A nanobody against a MoaD/ThiS family protein

Our target is a MoaD/ThiS family protein, with this sequence: MSNVSVKVLLFATFRKKYGSKELTIECDGTLKGLIESASRILGGEFYSDVYNSERGMVRDDLIFTVNGRNIKDLKGDIELKDGDVVAIFPPLAGGINSSKLIEV

The binder, a nanobody, starts as: QVQLVESGGGLVQAGGSLRLSCAASGSIHYILESGWYRQAPGKQRELVATIDLVGFIDYADSVKGRFTISRDNAKNTVYLQMNSLKPEDTAVYYCRHEAFKRGSVEDYWGQGTQVTVSS

Modelled complex:
């Protein structure tokens, strides 16, 4: 089995720039593979907006979450699974702490 | 089951102000975006204001400079301060949370609160 189906949600200026809030992406289960596959739909500029190819990793000035968990808080190589949800926020000045959620 | 409850609506004269509040009755974990939407009779529901996880705020052009969205994480409450109200602001106002819950993204909507602005 080669590919997984991942839901990608875009927020803030990404939502405006790319005109989509949600996409379903088939990929090989890696973060790089997800971003490459999404770039084929959204355009090549998306790749450079999200991925730092020089460092081989997602840009560290973003908020990039998998199933509600920031990838900066995950250990080891990240493997995406069928049905996973990825949420991507571009860097913004003056925002709230990304690890805090509205709790009731 | 979580329910959202709007309050603060009512009848107000043009030029007046109202403050809407949206409270949740239970836990909503990992909120990605919160916002206010409105629907006037015979029209589609439209975005008024949103605030997302990183604090990015977006306003409809028709309300910029007059409305302010904010939230109080300690009270799990989202607010909409509406100043310089116009008759065209008359609508039912709905609050929304978009949140992650157990492998999916779910929308939570309130029942709405009526805002009526008389000329």
């Amino acid at each position: 089995m080669s590919n997984v189906s991942v839901k990608v949600l875009l927020f803030a200026t990404f939502r405006k720039k790319y005109g989509s809030k949600e996409l379903t992406i088939e990929c090989d289960g890696t973060l790089k593979g997800l971003i490459e596959s999404a770039s084929r739909i959204l355009g090549g500029e998306f790749y450079s907006d999200v991925y730092n190819s020089e460092r081989g990793m997602v840009r560290d000035d973003l908020i990039f979450t998998v199933n509600g968990r920031n990838i900066k808080d995950l250990k080891g190589d990240i493997e995406l699974k069928d049905g996973d949800v990825v949420a991507i926020f571009p860097p913004l000045a003056g925002g709230i702490n990304s690890s805090k959620l509205i709790e009731v | 089951q979580v329910q959202l409850v709007e309050s603060g609506g009512g009848l107000v004269q043009a030029g007046g102000s109202l403050r809407l509040s949206c409270a949740a009755s239970g836990s909503i974990h990992y909120i990605l975006e919160s916002g206010w939407y409105r629907q006037a009779p015979g029209k589609q529901r439209e975005l008024v204001a949103t605030i997302d996880l990183v604090g990015f705020i977006d306003y409809a052009d028709s309300v910029k400079g007059r409305f302010t969205i904010s939230r109080d994480n300690a009270k799990n409450t989202v607010y909409l301060q509406m100043n310089s109200l116009k008759p065209e602001d008359t609508a039912v106002y709905y609050c929304r949370h978009e949140a992650f819950k157990r492998g999916s993204v779910e929308d939570y909507w309130g029942q709405g609160t009526q805002v009526t602005v008389s000329s």

We number both chains sequentially, without an antibody numbering scheme. However plausible they look, the structures and binding effects we discuss are all computed, not measured.

The site centers on the target's strands, where Leu9, Ile63, Val85 and Phe89 offer a hydrophobic surface. Beside it lie a helix carrying Arg15 and Lys16, several loops, and the tail around Ile102. All three of the binder's CDR loops make contact. We compare each mutant with the working design, the best so far, which is initially the starting sequence.

Our summary for Phe56Leu is a predicted setback. In CDR2, Phe56 rests against the target's Ala12, Thr13 and Lys16, whereas the mutant finds no reliable pose. Leucine is still hydrophobic, so the broad, flat ring may be what this patch needs.

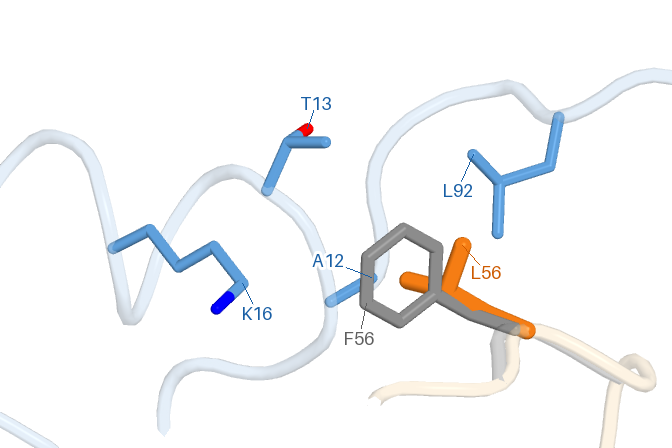
Phe56Leu, laid onto the earlier pose by target Ala12, Thr13 and Lys16, with the old side chain gray, the new one orange and target residues blue. Each close-up shows one of several predicted models, with close polar atoms joined by dashes; a bond that most other predictions lack is treated as absent in the text.

Introduce Phe100Val and what you get is a large improvement in predicted binding. This CDR3 position keeps the target's Asn67 and Val85 and lets go of Gly68. Elsewhere, binder Tyr30 gains target Arg69 and binder Leu32 gains target Ala87, while binder Asp52 loses its hydrogen bond to the target's Ala12 backbone. A compact hydrophobic side chain may let the loops settle better. This becomes the working design.

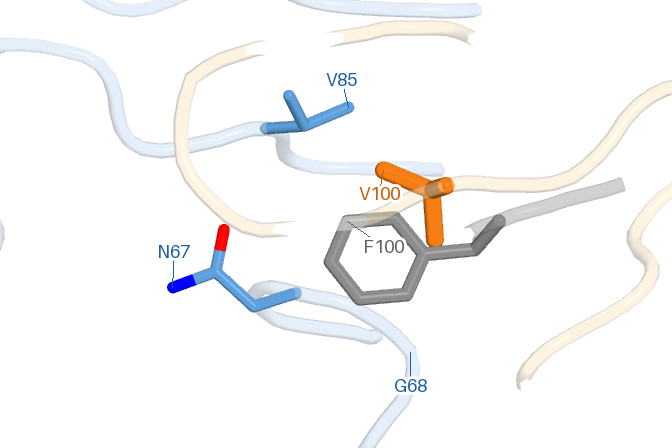
Phe100Val beside target Asn67, Gly68 and Val85.

For Leu53Met with Gly103Glu, the direction of predicted binding is downward. In CDR2, methionine meets the target's Phe89 just as leucine does. In CDR3, a glycine that only grazes the target becomes a negative charge near target Asp84. Repulsion is a plausible cause, though this pair alone cannot establish it.

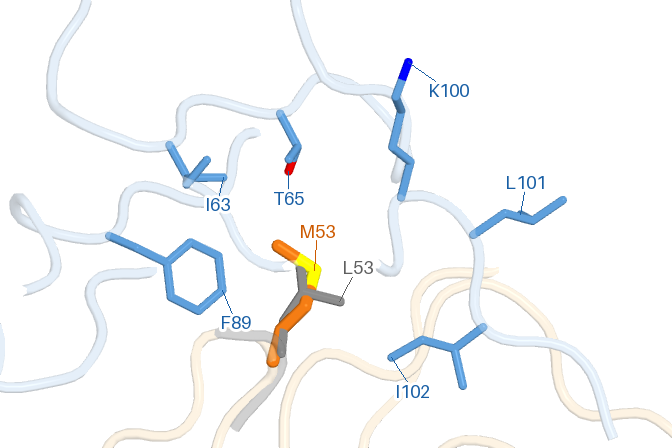
Leu53Met near target Ile63, Phe89 and Leu101.

In the model, Phe56Tyr leaves the binder about as sticky as before. Tyrosine covers the same target residues, Ala12, Thr13 and Lys16, which fits the idea that the ring matters. We keep phenylalanine for now.

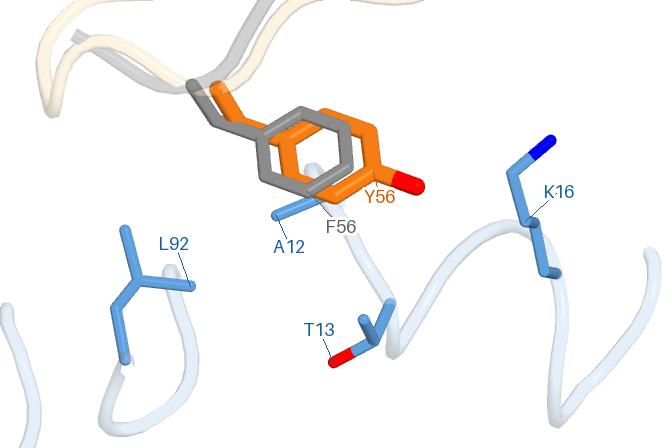
Phe56Tyr beside target Ala12, Thr13 and Lys16.

Val100Ser with Arg102Tyr amounts to a large predicted setback. Binder Val100 lies against target Asn67 and Val85, binder Arg102 has no stable partner, and the mutant cannot be placed with confidence. Losing hydrophobic contact to a small polar serine could explain this, but the tyrosine may contribute.

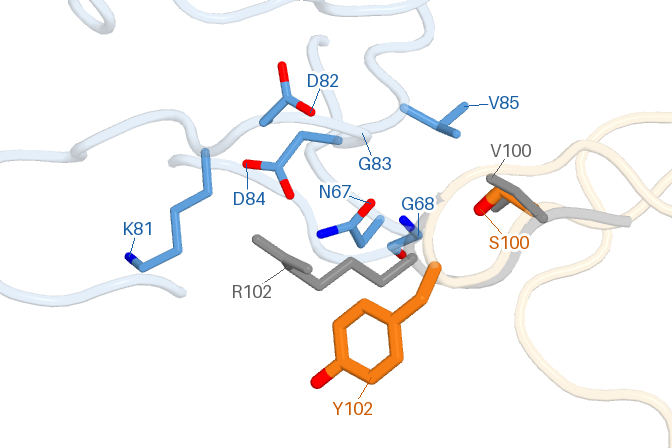
Val100Ser and Arg102Tyr near target Asn67, Asp84 and Val85.

Introduce Leu53Met, Glu98Leu and Glu106Arg, and you get essentially no shift in predicted binding. Position 53 stays on target Phe89, and 106 has no lasting contact either way. In CDR3, position 98 trades a salt bridge with target Lys21 for packing on target Phe11. The pose moves, and binder Arg96 escapes the like charge of Lys21. Gains and losses may cancel, and we keep none of these substitutions.

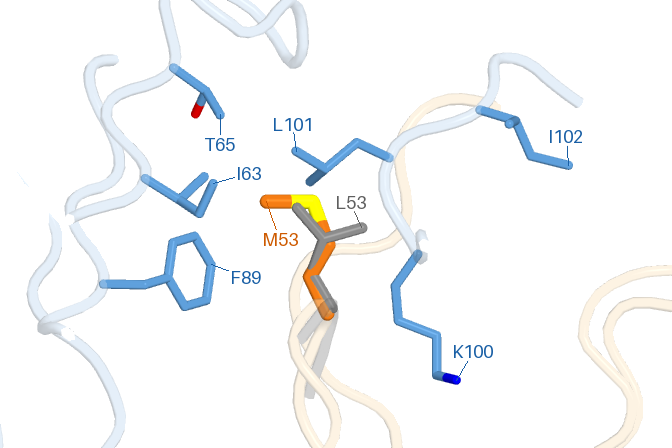
Leu53Met near target Ile63, Thr65 and Phe89.

With Tyr30Ile, predicted binding heads downward. In CDR1, tyrosine lies against the target's Gly68 and Arg69, while isoleucine reaches only Gly68. The cost may come from giving up a contact and offering this polar loop nothing in return.

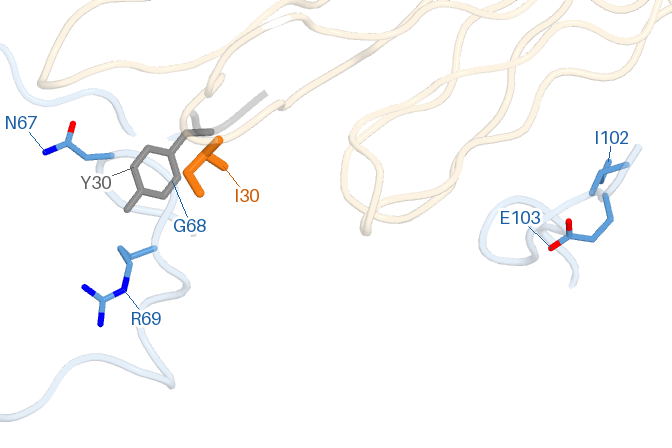
Tyr30Ile beside target Gly68 and Arg69.

Together, Ser27Arg and Leu53Tyr render the modelled binder far less sticky. Ser27, in CDR1, only brushes target Val104, and Leu53 sits on target Phe89. With two bulkier side chains there, no dependable pose emerges. Crowding is possible, but this mutant cannot tell us where.

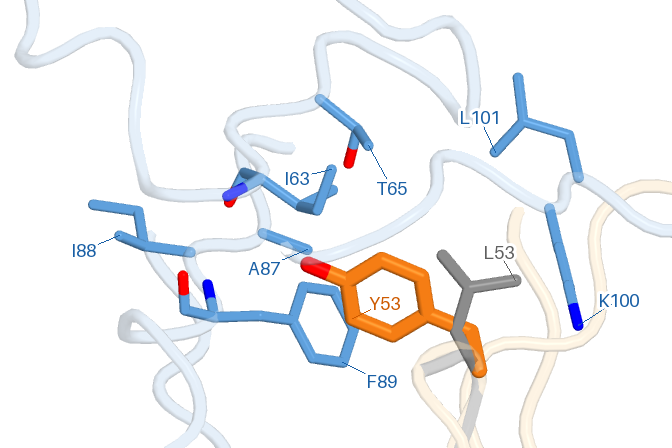
Leu53Tyr, laid onto the earlier pose near target Ile63, Ala87 and Phe89.

The verdict on Tyr30Ile with Leu32Tyr is a predicted setback. Ile30 again loses target Arg69. Its CDR1 neighbor Tyr32 keeps leucine's partners, target Phe11 and Ala87, adds Leu9 and Phe89, and hydrogen-bonds to Thr65 and the Gly68 backbone. Those extra contacts do not rescue a design carrying Ile30, so a busier interface need not be a better one.

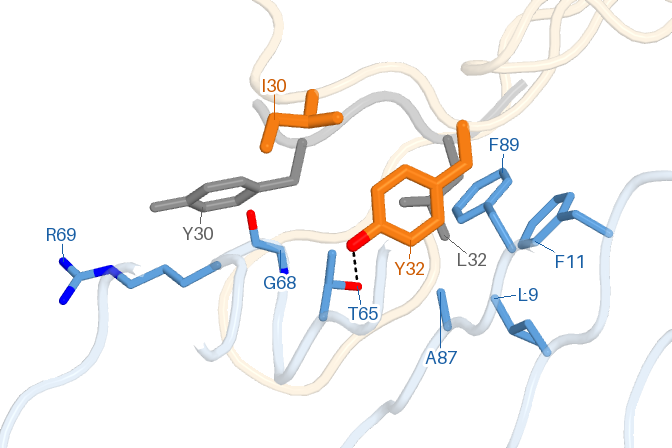
Leu32Tyr and Tyr30Ile near target Phe11, Thr65, Gly68 and Phe89.

Introduce Leu53Met alone and predicted binding hardly moves. Both flexible, hydrophobic side chains pack against target Phe89, and we stay with leucine. This points to Gly103Glu as the liability in the earlier pair.

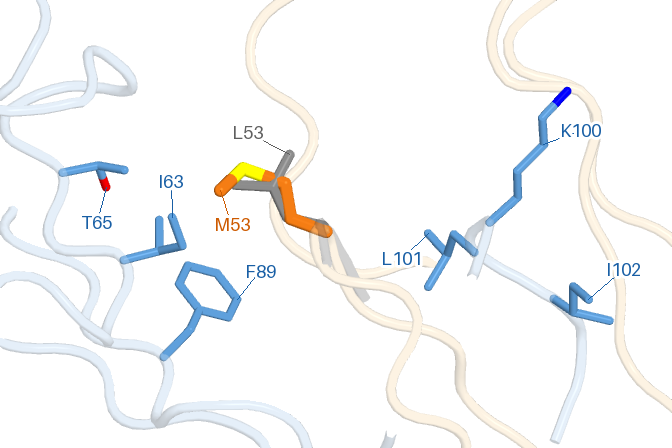
Leu53Met by target Phe89 and Leu101.

For Glu33Asp, Arg102Met and Val105Ile, the predicted direction is downward. In CDR1, the shorter aspartate loses the salt bridge to target Arg15 and only skims Arg15 and Phe11. Position 102 remains unengaged, and 105 keeps target Leu9 and Val85. Binder Asp52 regains its hydrogen bond to target Ala12, while binder Arg96 and Glu98 lose their respective repulsion and salt bridge with target Lys21. The lost bridges are likely suspects, but no substitution is isolated.

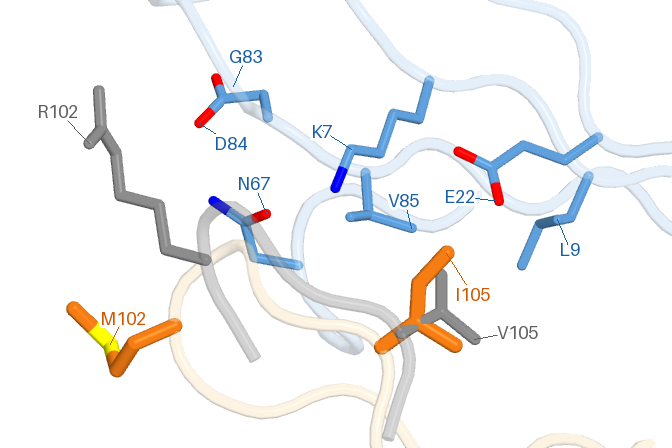
Val105Ile and Arg102Met near target Leu9, Asp84 and Val85.

By itself, Leu53Tyr makes the binder much less sticky in the prediction. Leucine's contact with target Phe89 gives way to no trustworthy pose, so this substitution would suffice to explain the loss seen alongside Ser27Arg. A spot that accepts leucine and methionine probably lacks room for a rigid, hydroxyl-bearing ring.

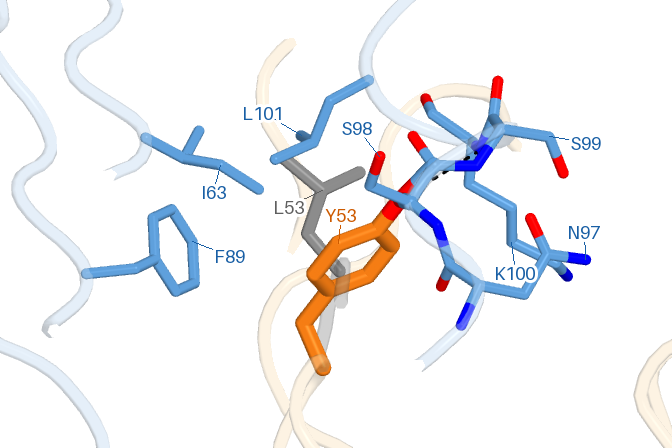
Leu53Tyr near target Ile63, Phe89 and Leu101.

Our summary for Ile28Ser, Val54Thr and Asp58Glu is a predicted improvement. In CDR1, position 28 loses a faint touch with target Ile102 and keeps one with Val104. In CDR2, threonine, shaped much like valine, retains target Ile63 and Phe89, and glutamate retains the salt bridge to target Lys16. Such similar contacts do not explain the gain. All three enter the working design, with the credit shared.

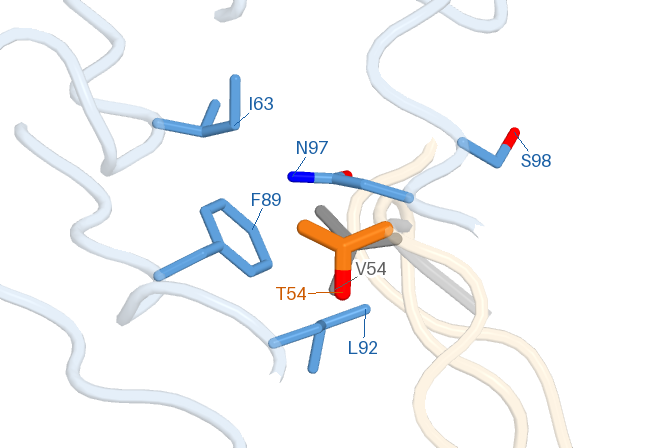
Val54Thr beside target Ile63, Phe89 and Leu92.

Introduce Gly55Lys, Phe56Val and Ser104Asp, and you get a steep decline in predicted binding. Beforehand, binder Gly55 has no regular partner, Phe56 covers target Ala12, Thr13 and Leu92, and Ser104 grazes target Val85. Afterward, no convincing pose is found. Removing the ring echoes Phe56Leu, although either new charge could also hurt.

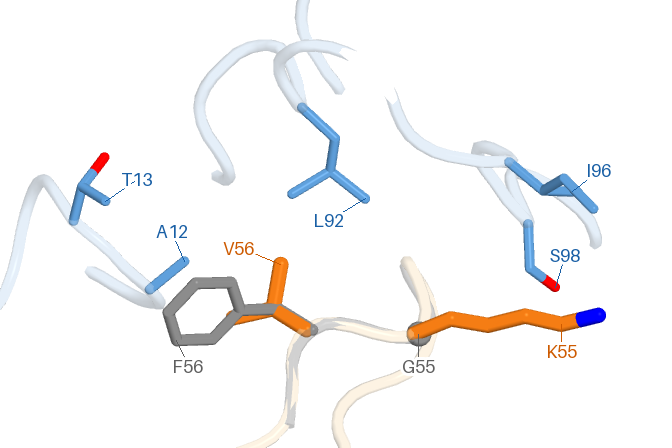
Phe56Val and Gly55Lys, laid onto the earlier pose near target Ala12, Thr13 and Leu92.

With Tyr30Thr and Phe56Tyr, predicted binding heads upward. Like isoleucine, Thr30 loses target Arg69 and packs on Gly68, but it also hydrogen-bonds to that glycine's backbone. Tyr56 keeps target Ala12 and Thr13, with less contact to Leu92. Since Phe56Tyr was neutral in an earlier background, the new hydrogen bond is the likelier source of the gain. We carry both forward.

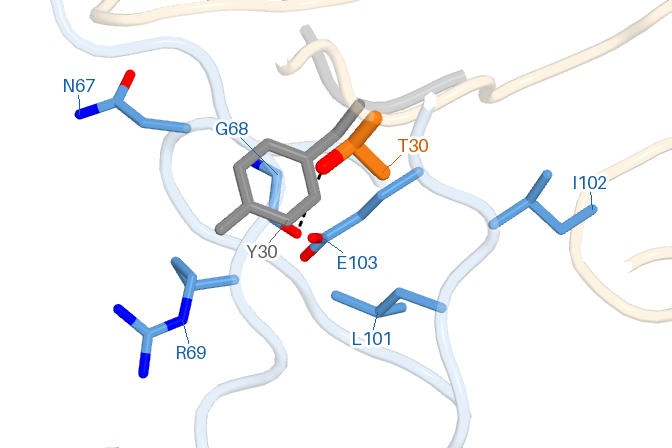
Tyr30Thr beside target Gly68 and Arg69.

In the model, Gly103Arg renders the binder stickier. Where glycine barely reaches target Asn67, Gly83 and Val85, arginine lies against Gly83 and Asp84 and forms a salt bridge with Asp84. Given the earlier decline with glutamate here, complementary charge is a reasonable explanation. It joins the working design.

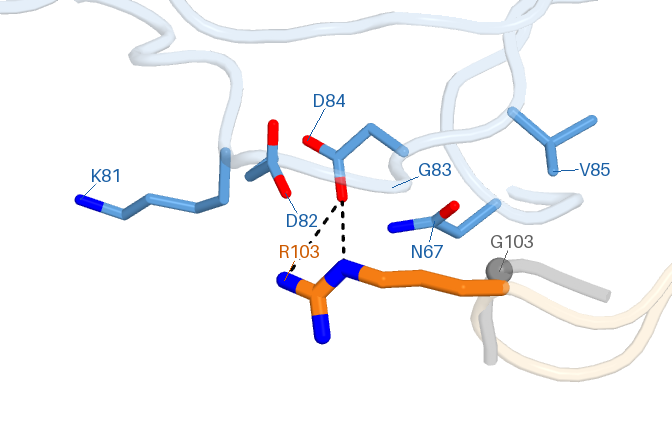
Gly103Arg beside target Gly83, Asp84 and Val85.

That gives us the best design overall, carrying Ile28Ser, Tyr30Thr, Val54Thr, Phe56Tyr, Asp58Glu, Phe100Val and Gly103Arg. It has a confidently modelled interface and is predicted to bind far better than the start. Its sequence is: QVQLVESGGGLVQAGGSLRLSCAASGSSHTILESGWYRQAPGKQRELVATIDLTGYIEYADSVKGRFTISRDNAKNTVYLQMNSLKPEDTAVYYCRHEAVKRRSVEDYWGQGTQVTVSS

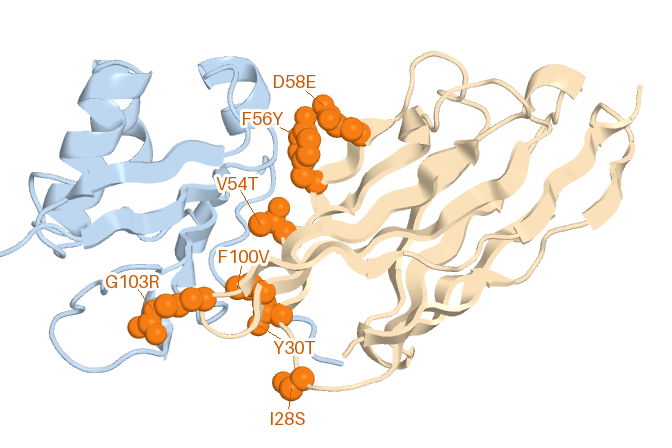
The whole final complex, target pale blue and binder pale orange, with side chains that differ from the start as orange spheres.

So what does this target want? At the center, the predictions favor moderately sized, mostly hydrophobic side chains: binder Leu32, Leu53 and Thr54 around target Phe89, and binder Val100 and Val105 on target Val85. They favor an aromatic ring at binder position 56, over target Ala12 and Thr13, and apparently a hydrogen-bonding threonine at 30, against target Gly68. Binder Ser28 and Ile31 hold the target's tail through backbone hydrogen bonds to Val104 and Ile102.

Around the edge, the favored design pairs opposite charges: binder Glu33 and Glu98 with target Arg15, binder Glu58 with target Lys16, and binder Arg103 with target Asp84. In the binder, the predictions argue against tyrosine at 53, leucine at 56, isoleucine at 30 and a return to phenylalanine at 100. More tentatively, because these came with other substitutions, they discourage glutamate at 103, serine at 100, valine at 56 and a shortened acid at 33.